# Mutating a nanobody against a cyclic nucleotide-binding domain-containing protein

The target is a cyclic nucleotide-binding domain-containing protein from unclassified Zetaproteobacteria.

Target sequence: MNKTEGPKTAHSNLTAFVASVAANPLFMRFRSLGIGSELSVSDAMVLFSCFEEERFRKGEEIYNAGANSARNVYMILEGSVSVRDESGNFYSTLRAGDVFGLFSFLDERPHSVTVTAQEELTVLSLSRAYFDVITLEDPLLGNRLLHFMFRLLSHMSLKLESEYAALRDYARSFHL

Starting nanobody, the binder (both chains are numbered sequentially): EVQLVESGGGLVQAGGSLRLSCVASGIDISNHKMAWYRQPPGNERDWVATIKGGATNYADSVKGRFTVSRDNAKNTLYLQMNSLEPEDTATYYCWDYEAEIWGQGTLVTVSS

Folding the sequences together gives this model.
């Protein structure tokens, strides 16, 4: 693409991009779920475009506990996964709107759990390698993605705090 | 017509090896996420291995023994199966996530 391109070509590319994203039913699904429902349309389009659609079939393992596999963050759009700890014990089910893989994406640590598709699964995924390329080549977009990752982490932390408080209150009522 | 055709199955003794092929026609699988599944007699179809780009992933029961690979020039997916065990007896299928099609399957029988 010529660096001296006029506004017409840049405008045409932007219009095609917006039309493509607006027509994608997964974009509307993303916007209806979790953090996606809190974003402006503009921010949602940009962030959604950084992710890749990926599908898994029932019984397929996305990653294993202790594995040092590809570091991706995943956002569930359709379906569900089971989460098992390093001992193989069931830990939880994650559903549409939930996120997994964020810790290994951020921290370069081995996965602490095994994640398996319980049914047909559609996710948005982003690899750490692609994220790192974005931060070098388009620092403003990289900064927006990083802020989005912090919001995801904040949301997960608040959920854990809420669950801990509920468990503690239950345990205290038992002793009373 | 878009097709996946598996071959390379047969009867093999425990400890033996086989190489399965899945030849695609009517589509180019070079950038497709692809998988191998198997259906043991009287059971559901179980996930075996997945390849996406250069990344591979395996079910625990086959790790270290099976290797999935792809030859883009031949439009073919492979499953190299080593150290075969009687519990590996099944019909093996390839699956293309993009085209959402199965092959017809190839039977592998591992005798004790």

All structures and binding outcomes here come from computation, not from experimental measurement.

## Trial 1: W95K

What happens when the binder's Trp95, in CDR3, becomes lysine?

Result: The mutation is predicted to diminish binding sharply. Trp95 lies against target Arg57, whereas the lysine variant cannot be placed reliably on the target. A positive charge beside that arginine is probably repelled. The starting design stays.

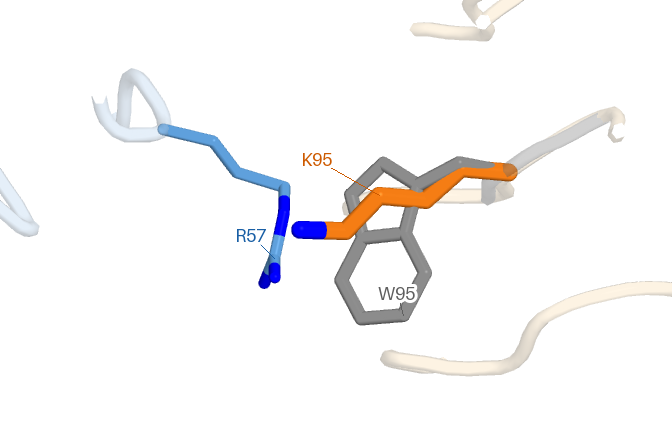
W95K laid onto the earlier pose beside target Arg57, with the old side chain gray, the new one orange and the target blue. The close-ups each come from a single predicted structure, whose polar contacts are dashed; the text counts only contacts that most of the models share.

## Trial 2: T50R and Y58V

How does the binder fare with arginine and valine at these CDR2 positions?

Result: Together they are predicted to boost binding. Thr50 offers a hydrogen bond to target Glu60. The longer, positive Arg50 forms a salt bridge there, rests against target Phe56 and hydrogen-bonds to the backbone of Glu61 and Ile62. Binder position 58 only grazes the target either way.

Elsewhere, binder Asp60 gains a backbone hydrogen bond to target Glu61, while binder Asn57 and Lys63 lose their hydrogen bonds. Arginine is the likelier contributor, though neither mutation is tested alone. Both carry forward in the best design so far.

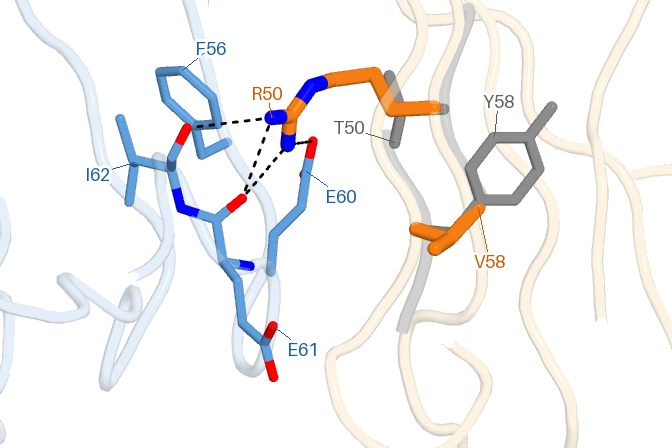
T50R and Y58V with target Phe56, Glu60, Glu61 and Ile62.

## Trial 3: K52N and Y97D

Suppose the binder takes asparagine in CDR2 and aspartate in CDR3: what follows?

Result: Predicted binding diminishes, and the pair is dropped. Binder Lys52 forms salt bridges with target Glu52 and Glu54, but neutral asparagine only brushes Glu54. Binder Tyr97 packs against and hydrogen-bonds to target Arg55 and Glu60, while aspartate holds no stable contact. Either loss could be responsible.

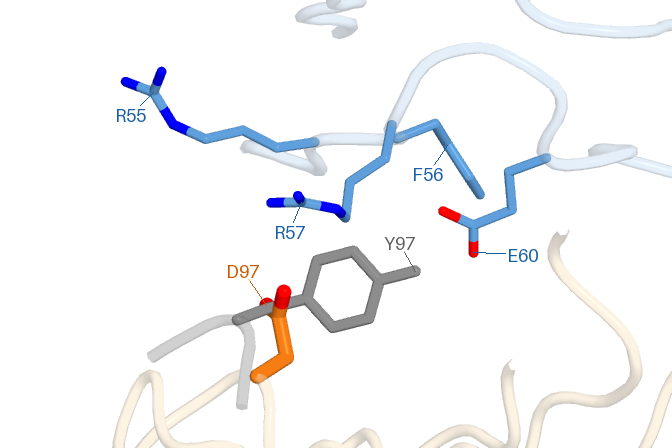
Y97D with target Arg55, Phe56, Arg57 and Glu60.

## Trial 4: E100Q

Does it matter whether the binder's CDR3 residue 100 is glutamate or glutamine?

Result: Glutamine is predicted to diminish binding, so glutamate stays. Glu100 makes a salt bridge with target Arg55, which Gln100 hardly reaches. The two side chains are similar in size, suggesting that the negative charge is what counts.

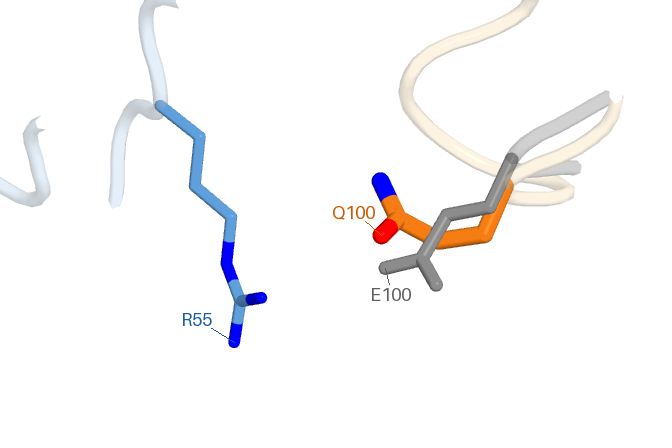
E100Q with target Arg55.

## Trial 5: K33D and K52E

What if the binder's Lys33 in CDR1 and Lys52 in CDR2 both turn acidic?

Result: A steep drop in binding is predicted, and both lysines are retained. Each forms a salt bridge with target Glu54; Lys52 also pairs with target Glu52, and Lys33 hydrogen-bonds to the backbone of target Arg55. The variant has no dependable pose, plausibly because two acids would face an acidic strand.

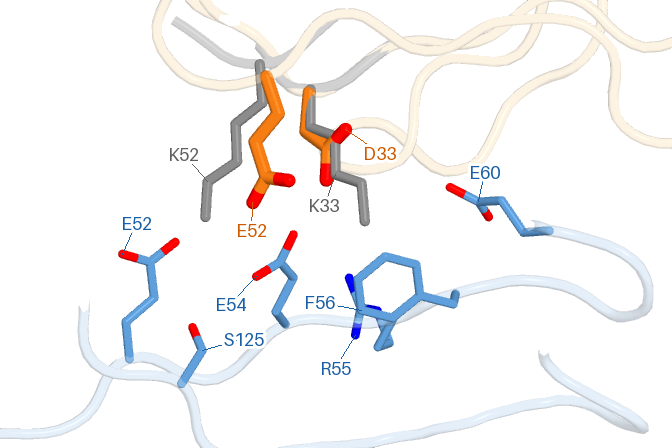
K33D and K52E laid onto the earlier pose, with target Glu52, Glu54, Arg55, Phe56, Glu60 and Ser125.

## Trial 6: Y97Q

How does glutamine compare with tyrosine at binder position 97?

Result: It is predicted to diminish binding and is not kept. Gln97 still leans on target Arg55, but tyrosine's backbone hydrogen bond to that residue and its contacts with target Glu60 disappear. Binder Lys33 also loses its salt bridge to target Glu54, so the ring may help position its neighbours.

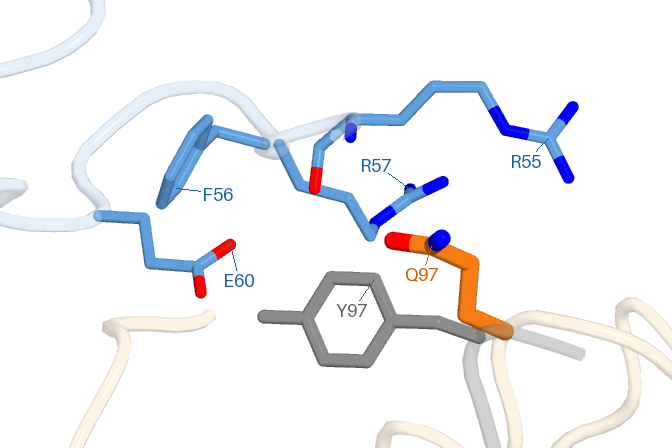
Y97Q with target Arg55, Phe56, Arg57 and Glu60.

## Trial 7: R50L and Y97E

What comes of pairing leucine at binder position 50 with glutamate at 97?

Result: Modelled binding diminishes greatly, and the pair is discarded. Arg50 and Tyr97 both engage target Glu60, and without them no convincing pose emerges. Leucine cannot form a salt bridge, and the new glutamate may repel Glu60, but their effects cannot be separated.

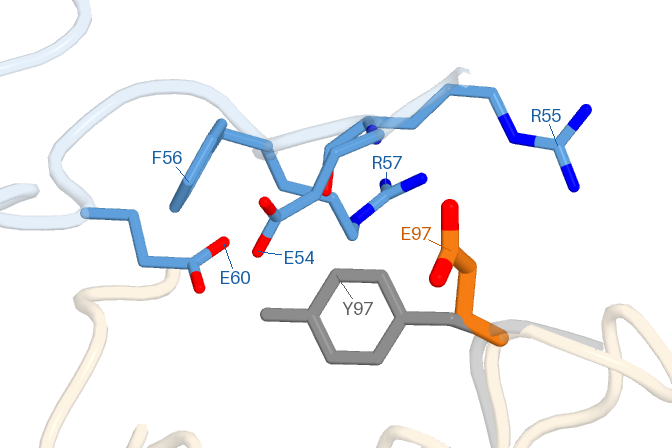
Y97E laid onto the earlier pose, with target Glu54, Arg55, Phe56, Arg57 and Glu60.

## Trial 8: W95N

What does asparagine do in place of the binder's Trp95?

Result: This mutation is predicted to boost binding. Tryptophan's packing against target Arg57 gives way to a hydrogen bond. The small, neutral amide can accept a bond from arginine without bringing lysine's positive charge, which may explain their different outcomes. Asn95 joins Arg50 and Val58 in the best design so far.

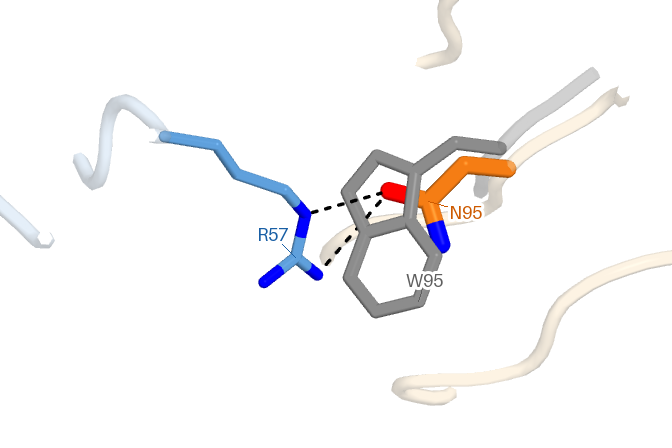
W95N with target Arg57.

## Trial 9: Y97V

With Asn95 in place, how does valine serve at binder position 97?

Result: The prediction is sharply diminished binding, so tyrosine remains. Tyr97 now packs against target Arg55, Arg57 and Glu60, with hydrogen bonds to Arg55 and Glu60. Valine merely skims the two arginines and seems too short to span this surface. Binder Glu100 also stops packing against Arg55.

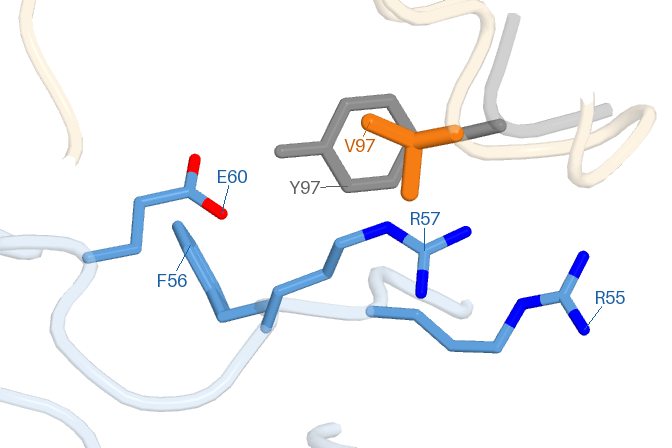
Y97V with target Arg55, Phe56, Arg57 and Glu60.

## Trial 10: N95L and Y97V

Does the picture change if that valine is accompanied by leucine at binder position 95?

Result: This pair too is predicted to diminish binding heavily, and is set aside. Leu95 rests on target Arg57 without asparagine's hydrogen bond, and Val97 has no lasting contact. Binder Lys33 loses its salt bridge to target Glu54, and binder Tyr37 its hydrogen bond to target Glu60. Valine alone already causes a large predicted loss, so leucine's share is unclear here.

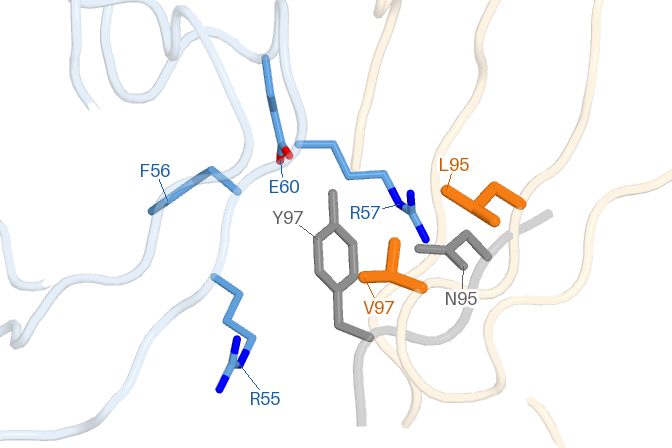
Y97V and N95L with target Arg55, Phe56, Arg57 and Glu60.

## Trial 11: N95S and E100V

What about serine and valine at these two positions in the binder's CDR3?

Result: Binding is expected to diminish, and neither is adopted. Ser95 preserves the hydrogen bond to target Arg57, but Val100 gives up glutamate's packing and salt bridge with target Arg55. The missing charge is the likelier cause, given E100Q, although serine is not tested alone.

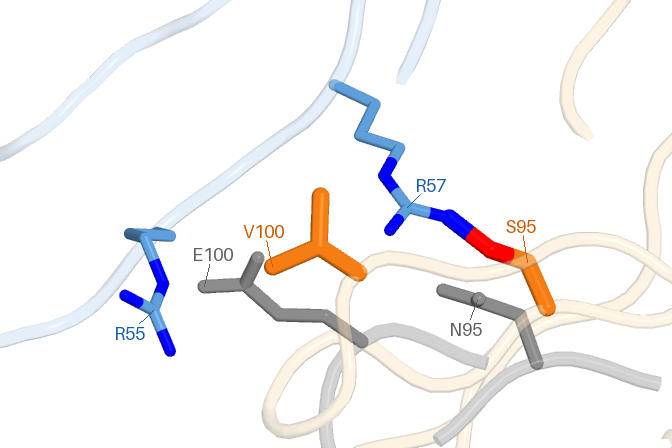
E100V and N95S with target Arg55 and Arg57.

## Trial 12: Y97L

How does leucine, larger than valine, fare at binder position 97?

Result: Leucine is predicted to diminish binding severely and is passed over. It packs against target Arg55 and Arg57 but makes neither of tyrosine's hydrogen bonds. Binder Lys33 and Lys52 lose contacts with target Glu54, as does binder Tyr37 with target Glu60. Covering the arginines is apparently not enough.

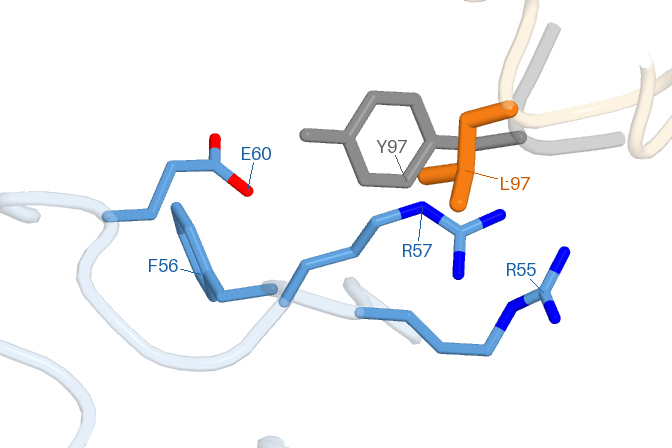
Y97L with target Arg55, Phe56, Arg57 and Glu60.

## Trial 13: Y97H

And what of histidine, a polar aromatic ring, at the same binder position?

Result: Again the predicted loss of binding is large, and Tyr97 stays. Like leucine, histidine lies against target Arg55 and Arg57, misses Glu60 and costs the same neighbouring contacts. Tyrosine's longer reach, ending in a hydroxyl, probably matters more than simply having a ring.

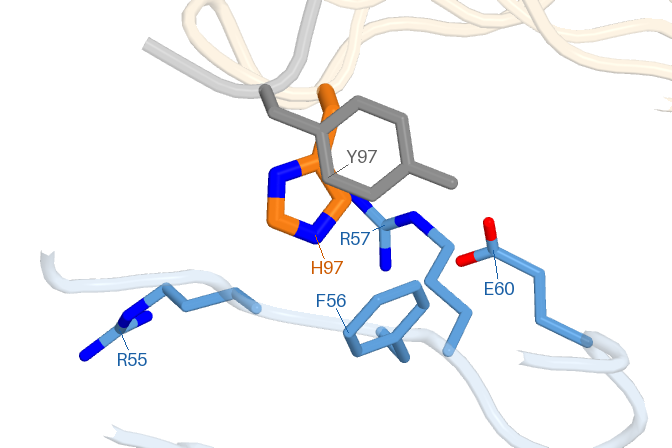
Y97H with target Arg55, Phe56, Arg57 and Glu60.

## Trial 14: A59S and E100W

What happens with serine in the binder's CDR2 and tryptophan in its CDR3?

Result: The combination is predicted to diminish binding and is not carried forward. Position 59 scarcely meets target Glu61 as either alanine or serine. Trp100 spreads across target Arg55, Arg57 and Glu120, but the salt bridge to Arg55 is gone. Broader packing seems not to replace the charge pair, though serine may also play a part.

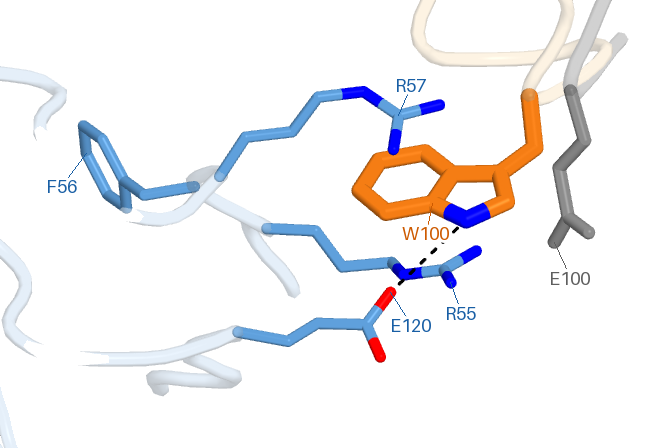
E100W with target Arg55, Phe56, Arg57 and Glu120.

## Trial 15: N95L

What does leucine at binder position 95 do on its own?

Result: Even alone, it is predicted to diminish binding sharply, so Asn95 stays. The hydrogen bond to target Arg57 becomes a packing contact, while binder Tyr97 stops packing against Arg57 and binder Glu100 against Arg55. Leucine resembles asparagine in size, which points to polarity as the important difference.

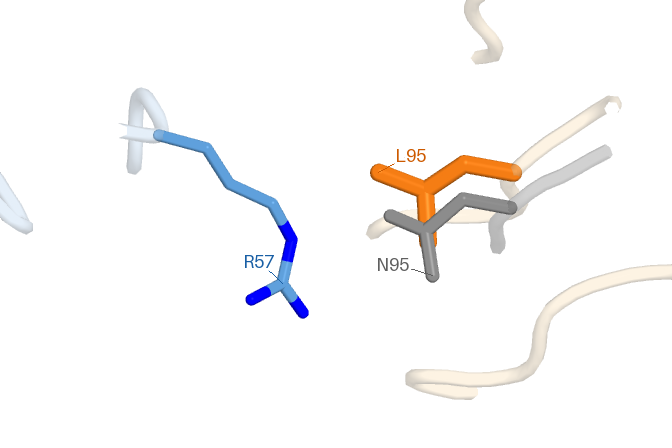
N95L with target Arg57.

## What this target wants from a binder

The best design overall comes from trial 8 and carries T50R, Y58V and W95N. It is predicted to bind far better than the start, with moderate confidence in the modelled interface.

Final sequence: EVQLVESGGGLVQAGGSLRLSCVASGIDISNHKMAWYRQPPGNERDWVARIKGGATNVADSVKGRFTVSRDNAKNTLYLQMNSLEPEDTATYYCNDYEAEIWGQGTLVTVSS

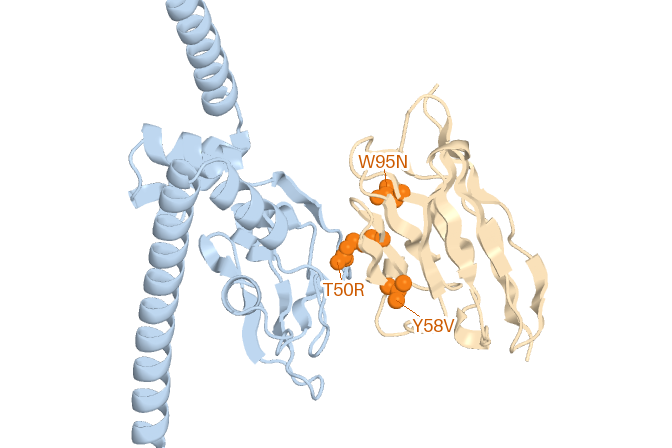
The whole final complex, with the target pale blue, the binder pale orange and side chains that differ from the start as orange spheres.

The predictions favor matching the target's alternating charges from Glu52 to Glu61. On the binder, that means lysines at 33 and 52 facing target Glu52 and Glu54, arginine at 50 for target Glu60 and the nearby backbone, and glutamate at 100 for target Arg55.

They also favor a small, neutral hydrogen-bonding residue at binder position 95, with asparagine the best supported, and tyrosine at 97, where it links target Arg55, Arg57 and Glu60 and outperforms every replacement tried. The binder's framework adds contacts not probed by mutation: Tyr37 and Trp102 on target Arg57, Trp47 on Glu60 and Glu61, and Glu44 with Lys58.

The changes to avoid, by these predictions, are lysine or leucine at 95, acids at both 33 and 52, loss of the charge at 100, and giving up Tyr97.